Changing a nanobody against an HPr family phosphocarrier protein

The target is an HPr family phosphocarrier protein from Opitutaceae.

Target sequence, possibly a single domain: MKTKIVRVPWPQGLHLLPAATIVRAAQRFRSSIHVRVGSRMSEATSILGLVVLCATLNTEVRIEIQGEDEREALHAVAACFESDPSTRP

Starting nanobody, numbered sequentially rather than by an antibody scheme: QVQLVESGGGLVQAGGSLRLSCVVSGSVSNIAFVGWYRQAPGKQRELVAAILIDGGTDYVDSVKGRFTISKDNAKKTVYLQMNSLKPEDTADYFCNLYSLSLPSGSVWGQGTQVTVSS

Predicted structure:
Amino acid sequence: MKTKIVRVPWPQGLHLLPAATIVRAAQRFRSSIHVRVGSRMSEATSILGLVVLCATLNTEVRIEIQGEDEREALHAVAACFESDPSTRP
Amino acid sequence: QVQLVESGGGLVQAGGSLRLSCVVSGSVSNIAFVGWYRQAPGKQRELVAAILIDGGTDYVDSVKGRFTISKDNAKKTVYLQMNSLKPEDTADYFCNLYSLSLPSGSVWGQGTQVTVSS
Repeated sequence: MKTKIVRVPWPQGLHLLPAATIVRAAQRFRSSIHVRVGSRMSEATSILGLVVLCATLNTEVRIEIQGEDEREALHAVAACFESDPSTRP
Repeated sequence: QVQLVESGGGLVQAGGSLRLSCVVSGSVSNIAFVGWYRQAPGKQRELVAAILIDGGTDYVDSVKGRFTISKDNAKKTVYLQMNSLKPEDTADYFCNLYSLSLPSGSVWGQGTQVTVSS
């Protein structure tokens, strides 16, 4: 199992666009991927679950991953928090 | 299109060193990581080391302290310095680039063979 803390970089928080980016990245891996904000948690493959976490700008988010490809999955999902989805179609 | 070409493999005695190179050609954006993988005969391909978008590095335990991943952005090249090589490091080594912008996510090189004799 791998965990990492990232911060929400988007002024509008974890809204539909960055959530879709996370879902697309997570779907490529066989590992179980969860995103946690405080006591709230969502599967990284659930776009509605991610949005209802209501993570705002600079909120700490914990990525929790377990599986055969957990290292790759962590790197890919964490990278979603380094990009600005509004600059890519 | 994006292509990766590995080089630097070969035959080396235990305790020796090799440096692998992975040259990236073409244009790609939003790179999440570039990783080195290896596959020994009869085994599944496994991650060995990765260099991340933020410049950080990640290594599997079996190579920590012996292998170093690095990059040269001007040459569009990612390196794997392999020191203190052991026979169990014998494998085909593959470079992988994962991009958030690519439809498939990943691009793989053709691989380069490393053989460590005792």

Every structure here is predicted, and every binding outcome is inferred from those structures rather than measured.

What happens when L52P puts a proline in CDR2 of the starting nanobody? Predicted binding is greatly improved. The starting design has no dependable placement on the target, whereas this variant settles with Pro52 against the target's His75. Proline is compact and restricts the backbone, so it may hold the loop in a shape that suits this helix. The change is kept, and the variant becomes the reference, the best design so far and the basis for further changes.

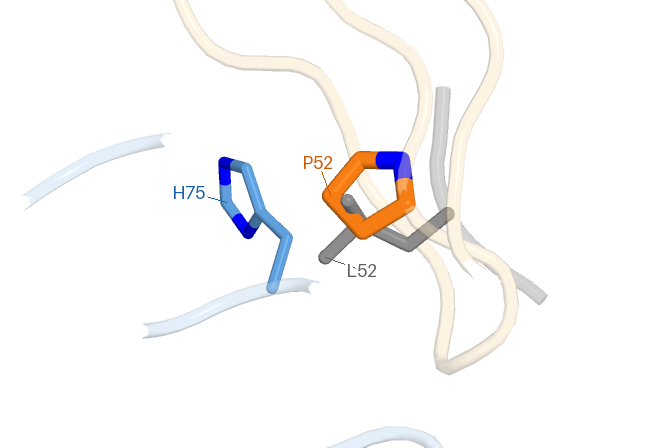
L52P beside target His75, with the old side chain in gray, the new one in orange and the target in blue. Throughout, dashed lines are the polar contacts of just the one model drawn; a bond that most other predictions lack is treated as absent in the text.

How does A50Y, nearby in CDR2, fare? It is predicted to destabilize the complex severely, so it is dropped. Ala50 only grazes the target's His75, and with tyrosine there the nanobody has no clear binding position. A plausible reading is that the space available to a methyl group cannot take an aromatic ring.

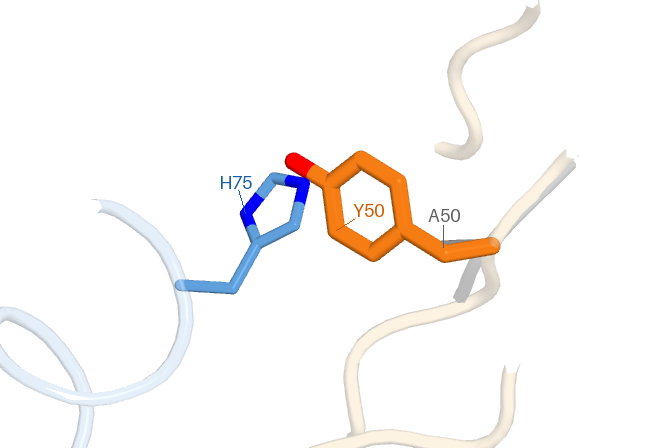
A50Y laid onto the reference pose, with target His75.

What does L100G do in CDR3? Computed binding goes down sharply, and leucine stays. In the reference, Leu100 rests on the target's Ala79 and Cys80, a small nonpolar patch on a helix. The glycine variant finds no reliable fit, probably because it leaves that patch uncovered and perhaps because it loosens the loop.

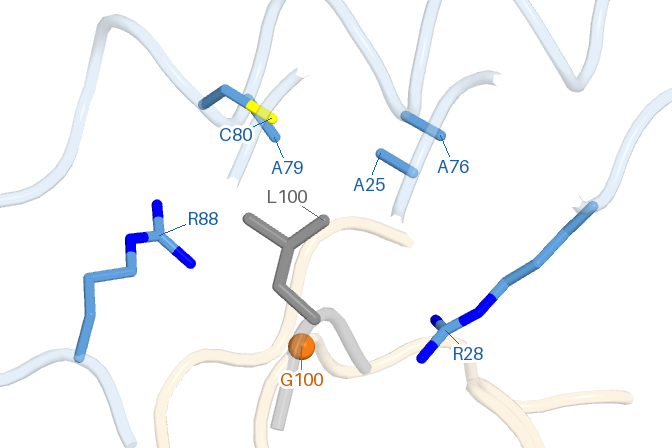
L100G laid onto the reference pose, with target Ala25, Arg28, Ala76, Ala79, Cys80 and Arg88.

What if F33L trades one hydrophobic side chain for another in CDR1? The change is predicted to weaken binding greatly and is not kept. Phe33 lies against the target's Glu72 and His75, while the leucine variant cannot be placed with confidence. Being nonpolar seems insufficient here, and the broad, flat face of the ring may be what fits.

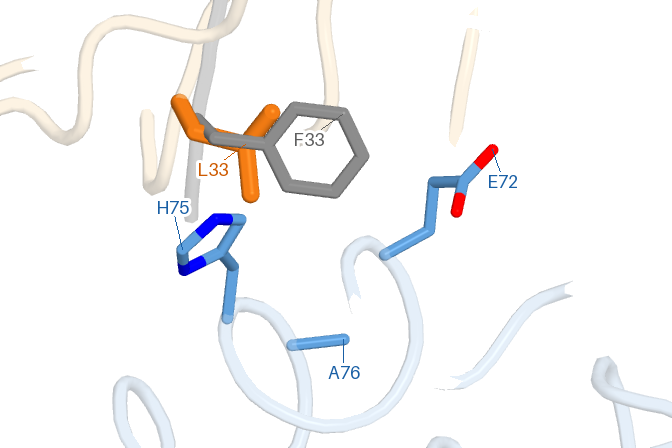
F33L laid onto the reference pose, with target Glu72, His75 and Ala76.

How does the complex respond to Y98D in CDR3? Predicted binding is much reduced, and the reference stands. Tyr98 hydrogen-bonds to the target's Arg28 and nestles against its Phe29 and Ala76. Aspartate could in principle pair with arginine, but no convincing complex forms. A short, charged group is probably a poor substitute for a ring beside those nonpolar residues.

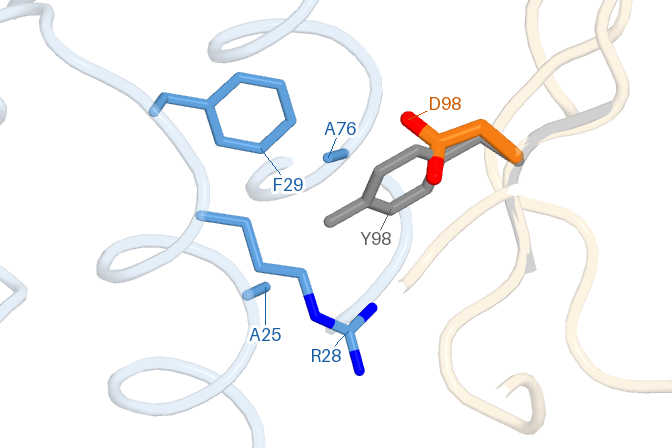
Y98D laid onto the reference pose, with target Ala25, Arg28, Phe29 and Ala76.

What comes of Y59Q in CDR2? It is predicted to impair binding badly and is discarded. Tyr59 hydrogen-bonds to the target's Arg71 through its backbone, which glutamine could also do, yet the variant has no settled position. That contact does not explain the result, though the ring may help support the nanobody's own structure.

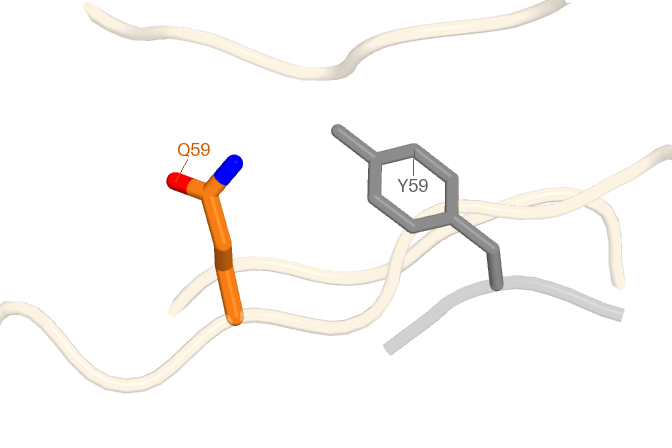
Y59Q laid onto the reference pose, with no target residue near enough to draw.

What about a round with two CDR3 changes, L100F and S104N? Together they are predicted to destabilize the complex greatly, and neither is kept. In the reference, Leu100 covers the target's Ala79 and Cys80, and Ser104 just brushes the target's Arg28. The variant's placement is uncertain. Phenylalanine may be too bulky for leucine's spot, but this round cannot separate the two changes.

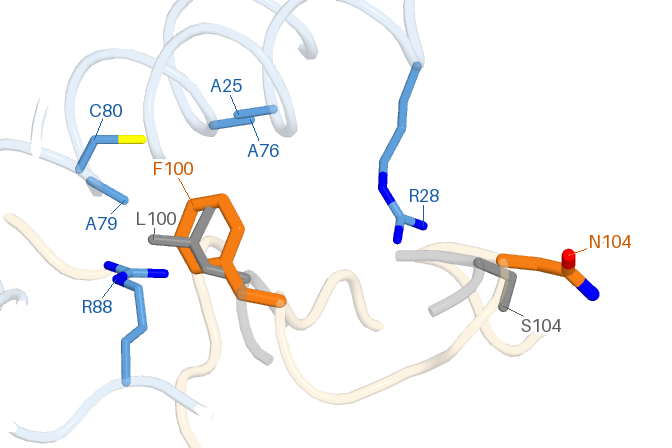
L100F and S104N, with target Ala25, Arg28, Ala76, Ala79, Cys80 and Arg88.

And what does L100Y do on its own? Computed binding goes down steeply, so the reference is unchanged. Leucine's contact with the target's Ala79 and Cys80 gives way to a poorly defined complex. With glycine and tyrosine each faring badly, and phenylalanine doing so in a pair, this CDR3 position appears to favor a medium-sized aliphatic side chain.

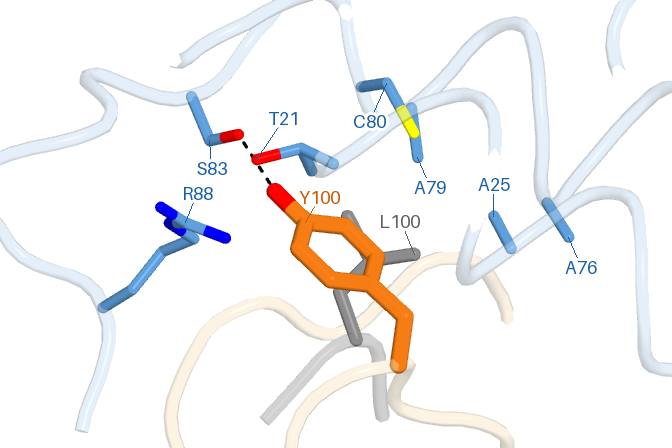
L100Y, with target Thr21, Ala25, Ala76, Ala79, Cys80, Ser83 and Arg88.

What follows from combining D58Y in CDR2 with S101L in CDR3? The pair is predicted to weaken binding severely and is set aside. Asp58 sits against the target's Arg71 and His75, making a salt bridge to the first and a hydrogen bond to the second, while Ser101 hardly reaches the target's Pro89. The variant has no trustworthy placement. Losing the carboxylate is the likelier cause, although neither change is tested alone.

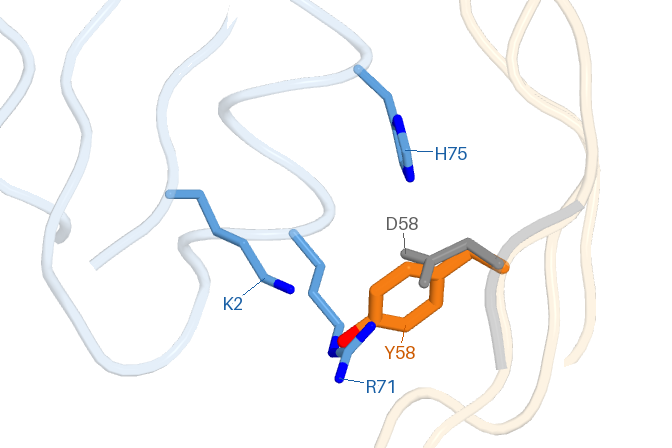
D58Y laid onto the reference pose, with target Lys2, Arg71 and His75.

How do N30Q in CDR1 and S104I in CDR3 fare together? Predicted binding is essentially unchanged, and neither is carried forward. Asn30 skims the target's Ser83, Thr87 and Arg88, and Gln30 touches the target's Pro85 and Arg88 just as lightly. Ile104 gives up serine's faint contact with the target's Arg28. Both side chains seem to sit at the rim of the interface, where they contribute little.

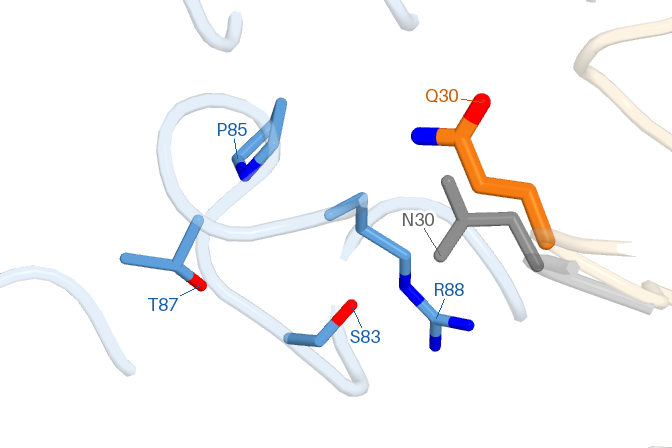
N30Q, with target Ser83, Pro85, Thr87 and Arg88.

What is the effect of V34T in CDR1? Computed binding stays about level, and the reference keeps its valine. Neither residue makes a lasting contact with the target. Threonine has nearly valine's shape, with a hydroxyl replacing a methyl group, which may be why the swap is tolerated.

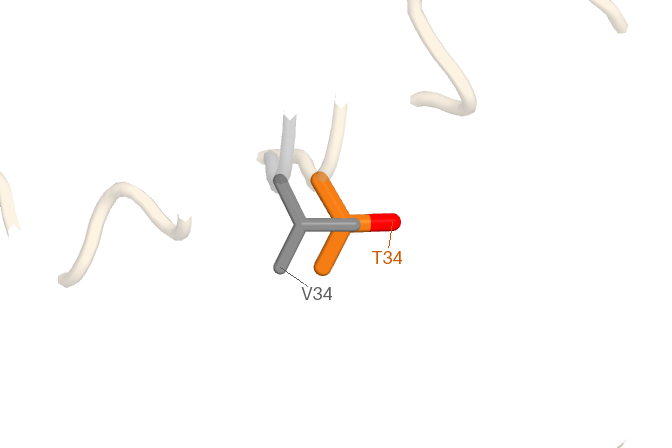
V34T, with no target residue near enough to draw.

What if Y59K brings a positive charge into CDR2? Predicted binding is greatly reduced, and the change is dropped. The reference has a hydrogen bond from the Tyr59 backbone to the target's Arg71, while the variant lacks a clear binding position. Repulsion from that arginine is conceivable, but neutral glutamine also fares badly. Loss of the tyrosine itself better fits both results, for reasons the contacts do not reveal.

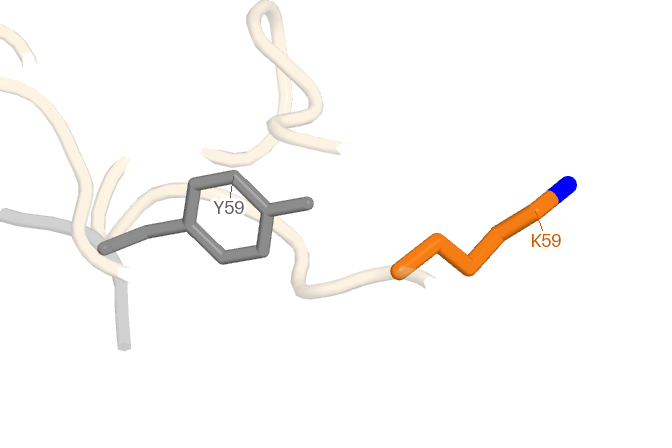
Y59K laid onto the reference pose, with no target residue near enough to draw.

What does adding a side chain with G105L do in CDR3? It leaves predicted binding about the same and is not adopted. Gly105 scarcely meets the target's Arg28, whereas Leu105 leans on both Arg24 and Arg28. The backbones of the nanobody's Leu100 and Leu102 gain hydrogen bonds to target Arg24, and its Tyr98 gains one to the backbone of target Ala25. Meanwhile, the backbones of its Ser99 and Leu102 lose theirs to target Arg28. The gains and losses may roughly cancel.

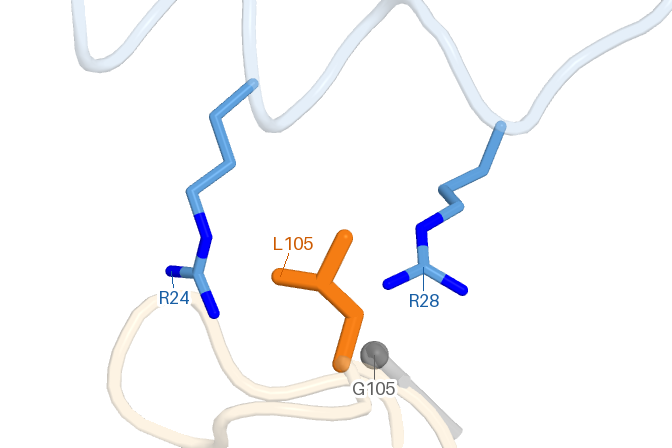
G105L, with target Arg24 and Arg28.

How does F33E play out in CDR1? It is predicted to impair binding severely, so phenylalanine remains. The ring that lies on the target's Glu72 and His75 is gone, and no reliable arrangement emerges. Glutamate may be repelled by Glu72, but since uncharged leucine also does poorly, the missing ring is the simpler explanation.

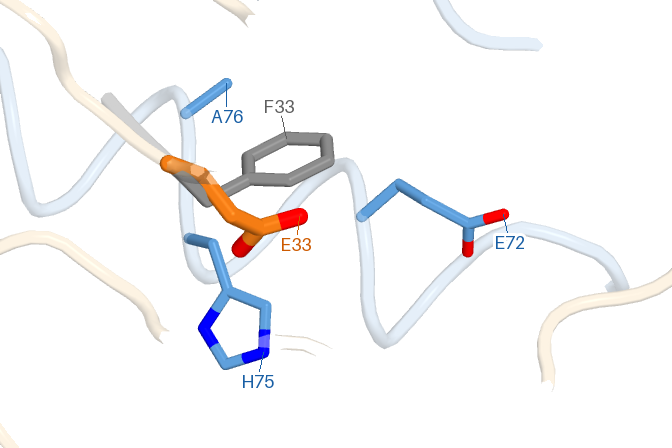
F33E laid onto the reference pose, with target Glu72, His75 and Ala76.

Where does P52I take the design? Computed binding goes down by a wide margin, and proline stays in CDR2. Pro52 rests against the target's His75, while isoleucine, like the original leucine, leaves the nanobody without a definite placement. This supports the idea that proline's compactness or backbone restraint matters more than hydrophobic bulk.

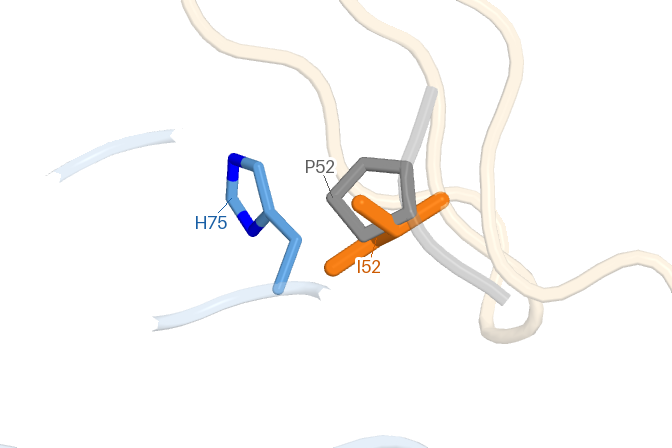
P52I laid onto the reference pose, with target His75.

What happens when D54S removes a charge from CDR2? Predicted binding is practically unchanged, and aspartate is retained. Asp54 forms a salt bridge with the target's Lys4 but also lies against the target's like-charged Glu82. Serine still touches Glu82 and sheds both the attraction and the repulsion, which may balance. Elsewhere, a backbone hydrogen bond to target Arg28 passes from the nanobody's Ser99 to its Ser104.

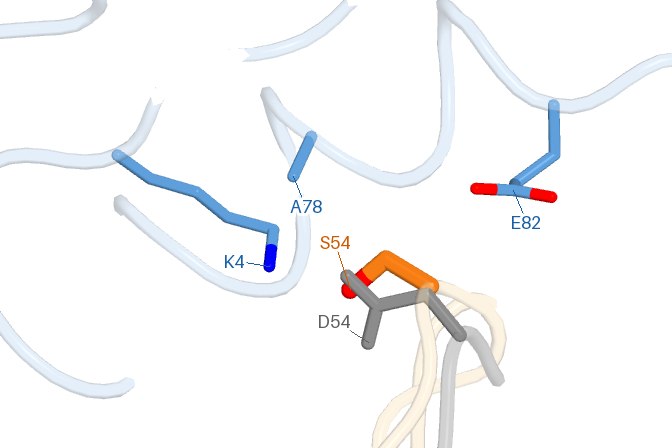
D54S, with target Lys4, Ala78 and Glu82.

What does I53R do next door in CDR2? It is predicted to strengthen binding greatly, and this variant becomes the reference. Ile53 contacts only the target's Ala79. Arg53 hydrogen-bonds to the backbones of the target's Ala79 and Glu82, and lies along both residues as well as Ser83, Asp84 and Pro85. Arginine's reach and hydrogen-bond donors probably suit the carbonyl groups exposed where a helix gives way to a loop. The backbone of the nanobody's Asn30 also gains a hydrogen bond to target Asp84, although the nanobody's Lys71 now comes near the like-charged target Arg88.

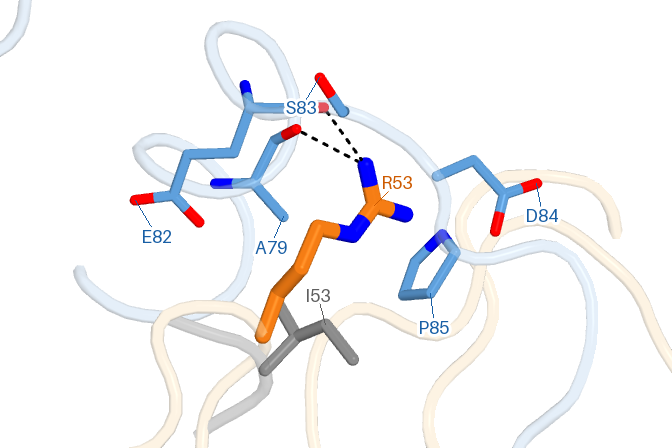
I53R, with target Ala79, Glu82, Ser83, Asp84 and Pro85.

How does this reference respond to R53E in CDR2 with L102E in CDR3? The pair is predicted to destabilize the complex greatly and is rejected. Arg53 spans the target's Ala79 and the following loop, while Leu102 only brushes the target's Arg28. With two glutamates, no dependable fit remains. A carboxylate cannot donate arginine's hydrogen bonds and may be repelled by the target's Glu82 and Asp84, so R53E is the natural suspect, but L102E could contribute.

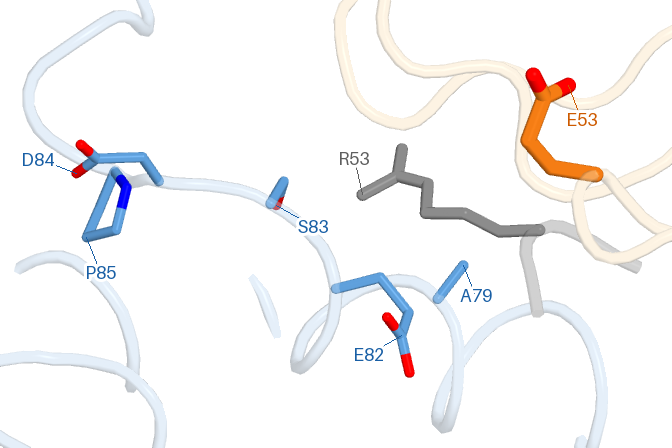
R53E, with target Ala79, Glu82, Ser83, Asp84 and Pro85.

What if V34T returns in CDR1, alongside Y98F in CDR3? The pair is predicted to improve binding, and both changes enter the reference. Phe98 lies against the target's Arg28, Phe29 and Ala76 just as Tyr98 does. Going into this round, tyrosine no longer has its hydrogen bond to Arg28, so its hydroxyl may be dispensable. Thr34 loses valine's faint touch on target Pro89, and the like-charge encounter between the nanobody's Lys71 and target Arg88 disappears. V34T alone is neutral on an earlier reference, which hints at Y98F, but that change is never isolated.

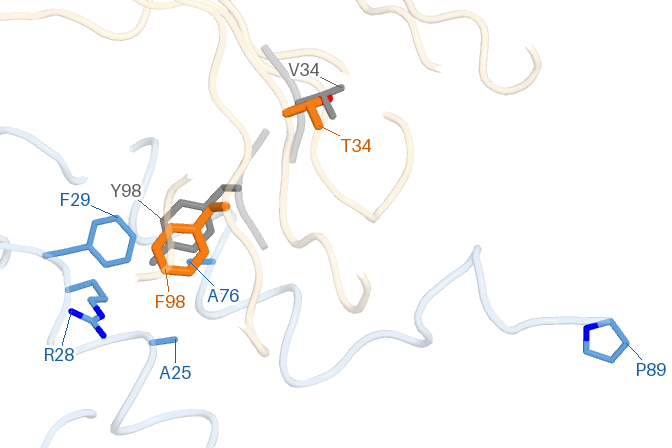
Y98F and V34T, with target Ala25, Arg28, Phe29, Ala76 and Pro89.

The best design overall carries V34T, L52P, I53R and Y98F. Its predicted binding is greatly improved over the start, and its interface is modelled with confidence.

Final sequence: QVQLVESGGGLVQAGGSLRLSCVVSGSVSNIAFTGWYRQAPGKQRELVAAIPRDGGTDYVDSVKGRFTISKDNAKKTVYLQMNSLKPEDTADYFCNLFSLSLPSGSVWGQGTQVTVSS

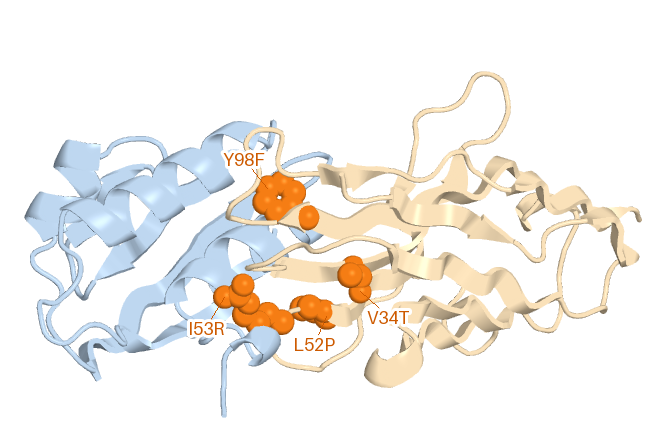
The whole final complex, with the target in pale blue, the nanobody in pale orange and the side chains that differ from the start as orange spheres.

What, then, does this target want from a binder? The predictions favor one that covers the target's helical face from Arg71 to Cys80 and reaches both its following loop and its Arg28 and Phe29. In CDR2, they favor compact Pro52 against target His75, and long, hydrogen-bonding Arg53 along target Ala79 and Glu82 to Pro85. They also favor keeping acidic Asp58 beside target Arg71 and His75, though that evidence comes from a paired change. The nanobody's other loops supply an aromatic ring at 33 for target Glu72 and His75, another at 98 for target Arg28, Phe29 and Ala76, and a leucine at 100 for target Ala79 and Cys80. Its framework residues Tyr37 and Leu47 add hydrogen bonds to target Glu72 and Arg71 respectively, but no round tests them.

On the nanobody, the predictions argue against a bulky ring at 50, leucine or isoleucine at 52, glycine or an aromatic at 100, and removing the ring at 33, 59 or 98. Acidic side chains fare poorly at 33 and 98, and probably at 53. The changes tried at 30, 54 and 105, along with isoleucine at 104, make little computed difference, even when they add contacts or remove a salt bridge.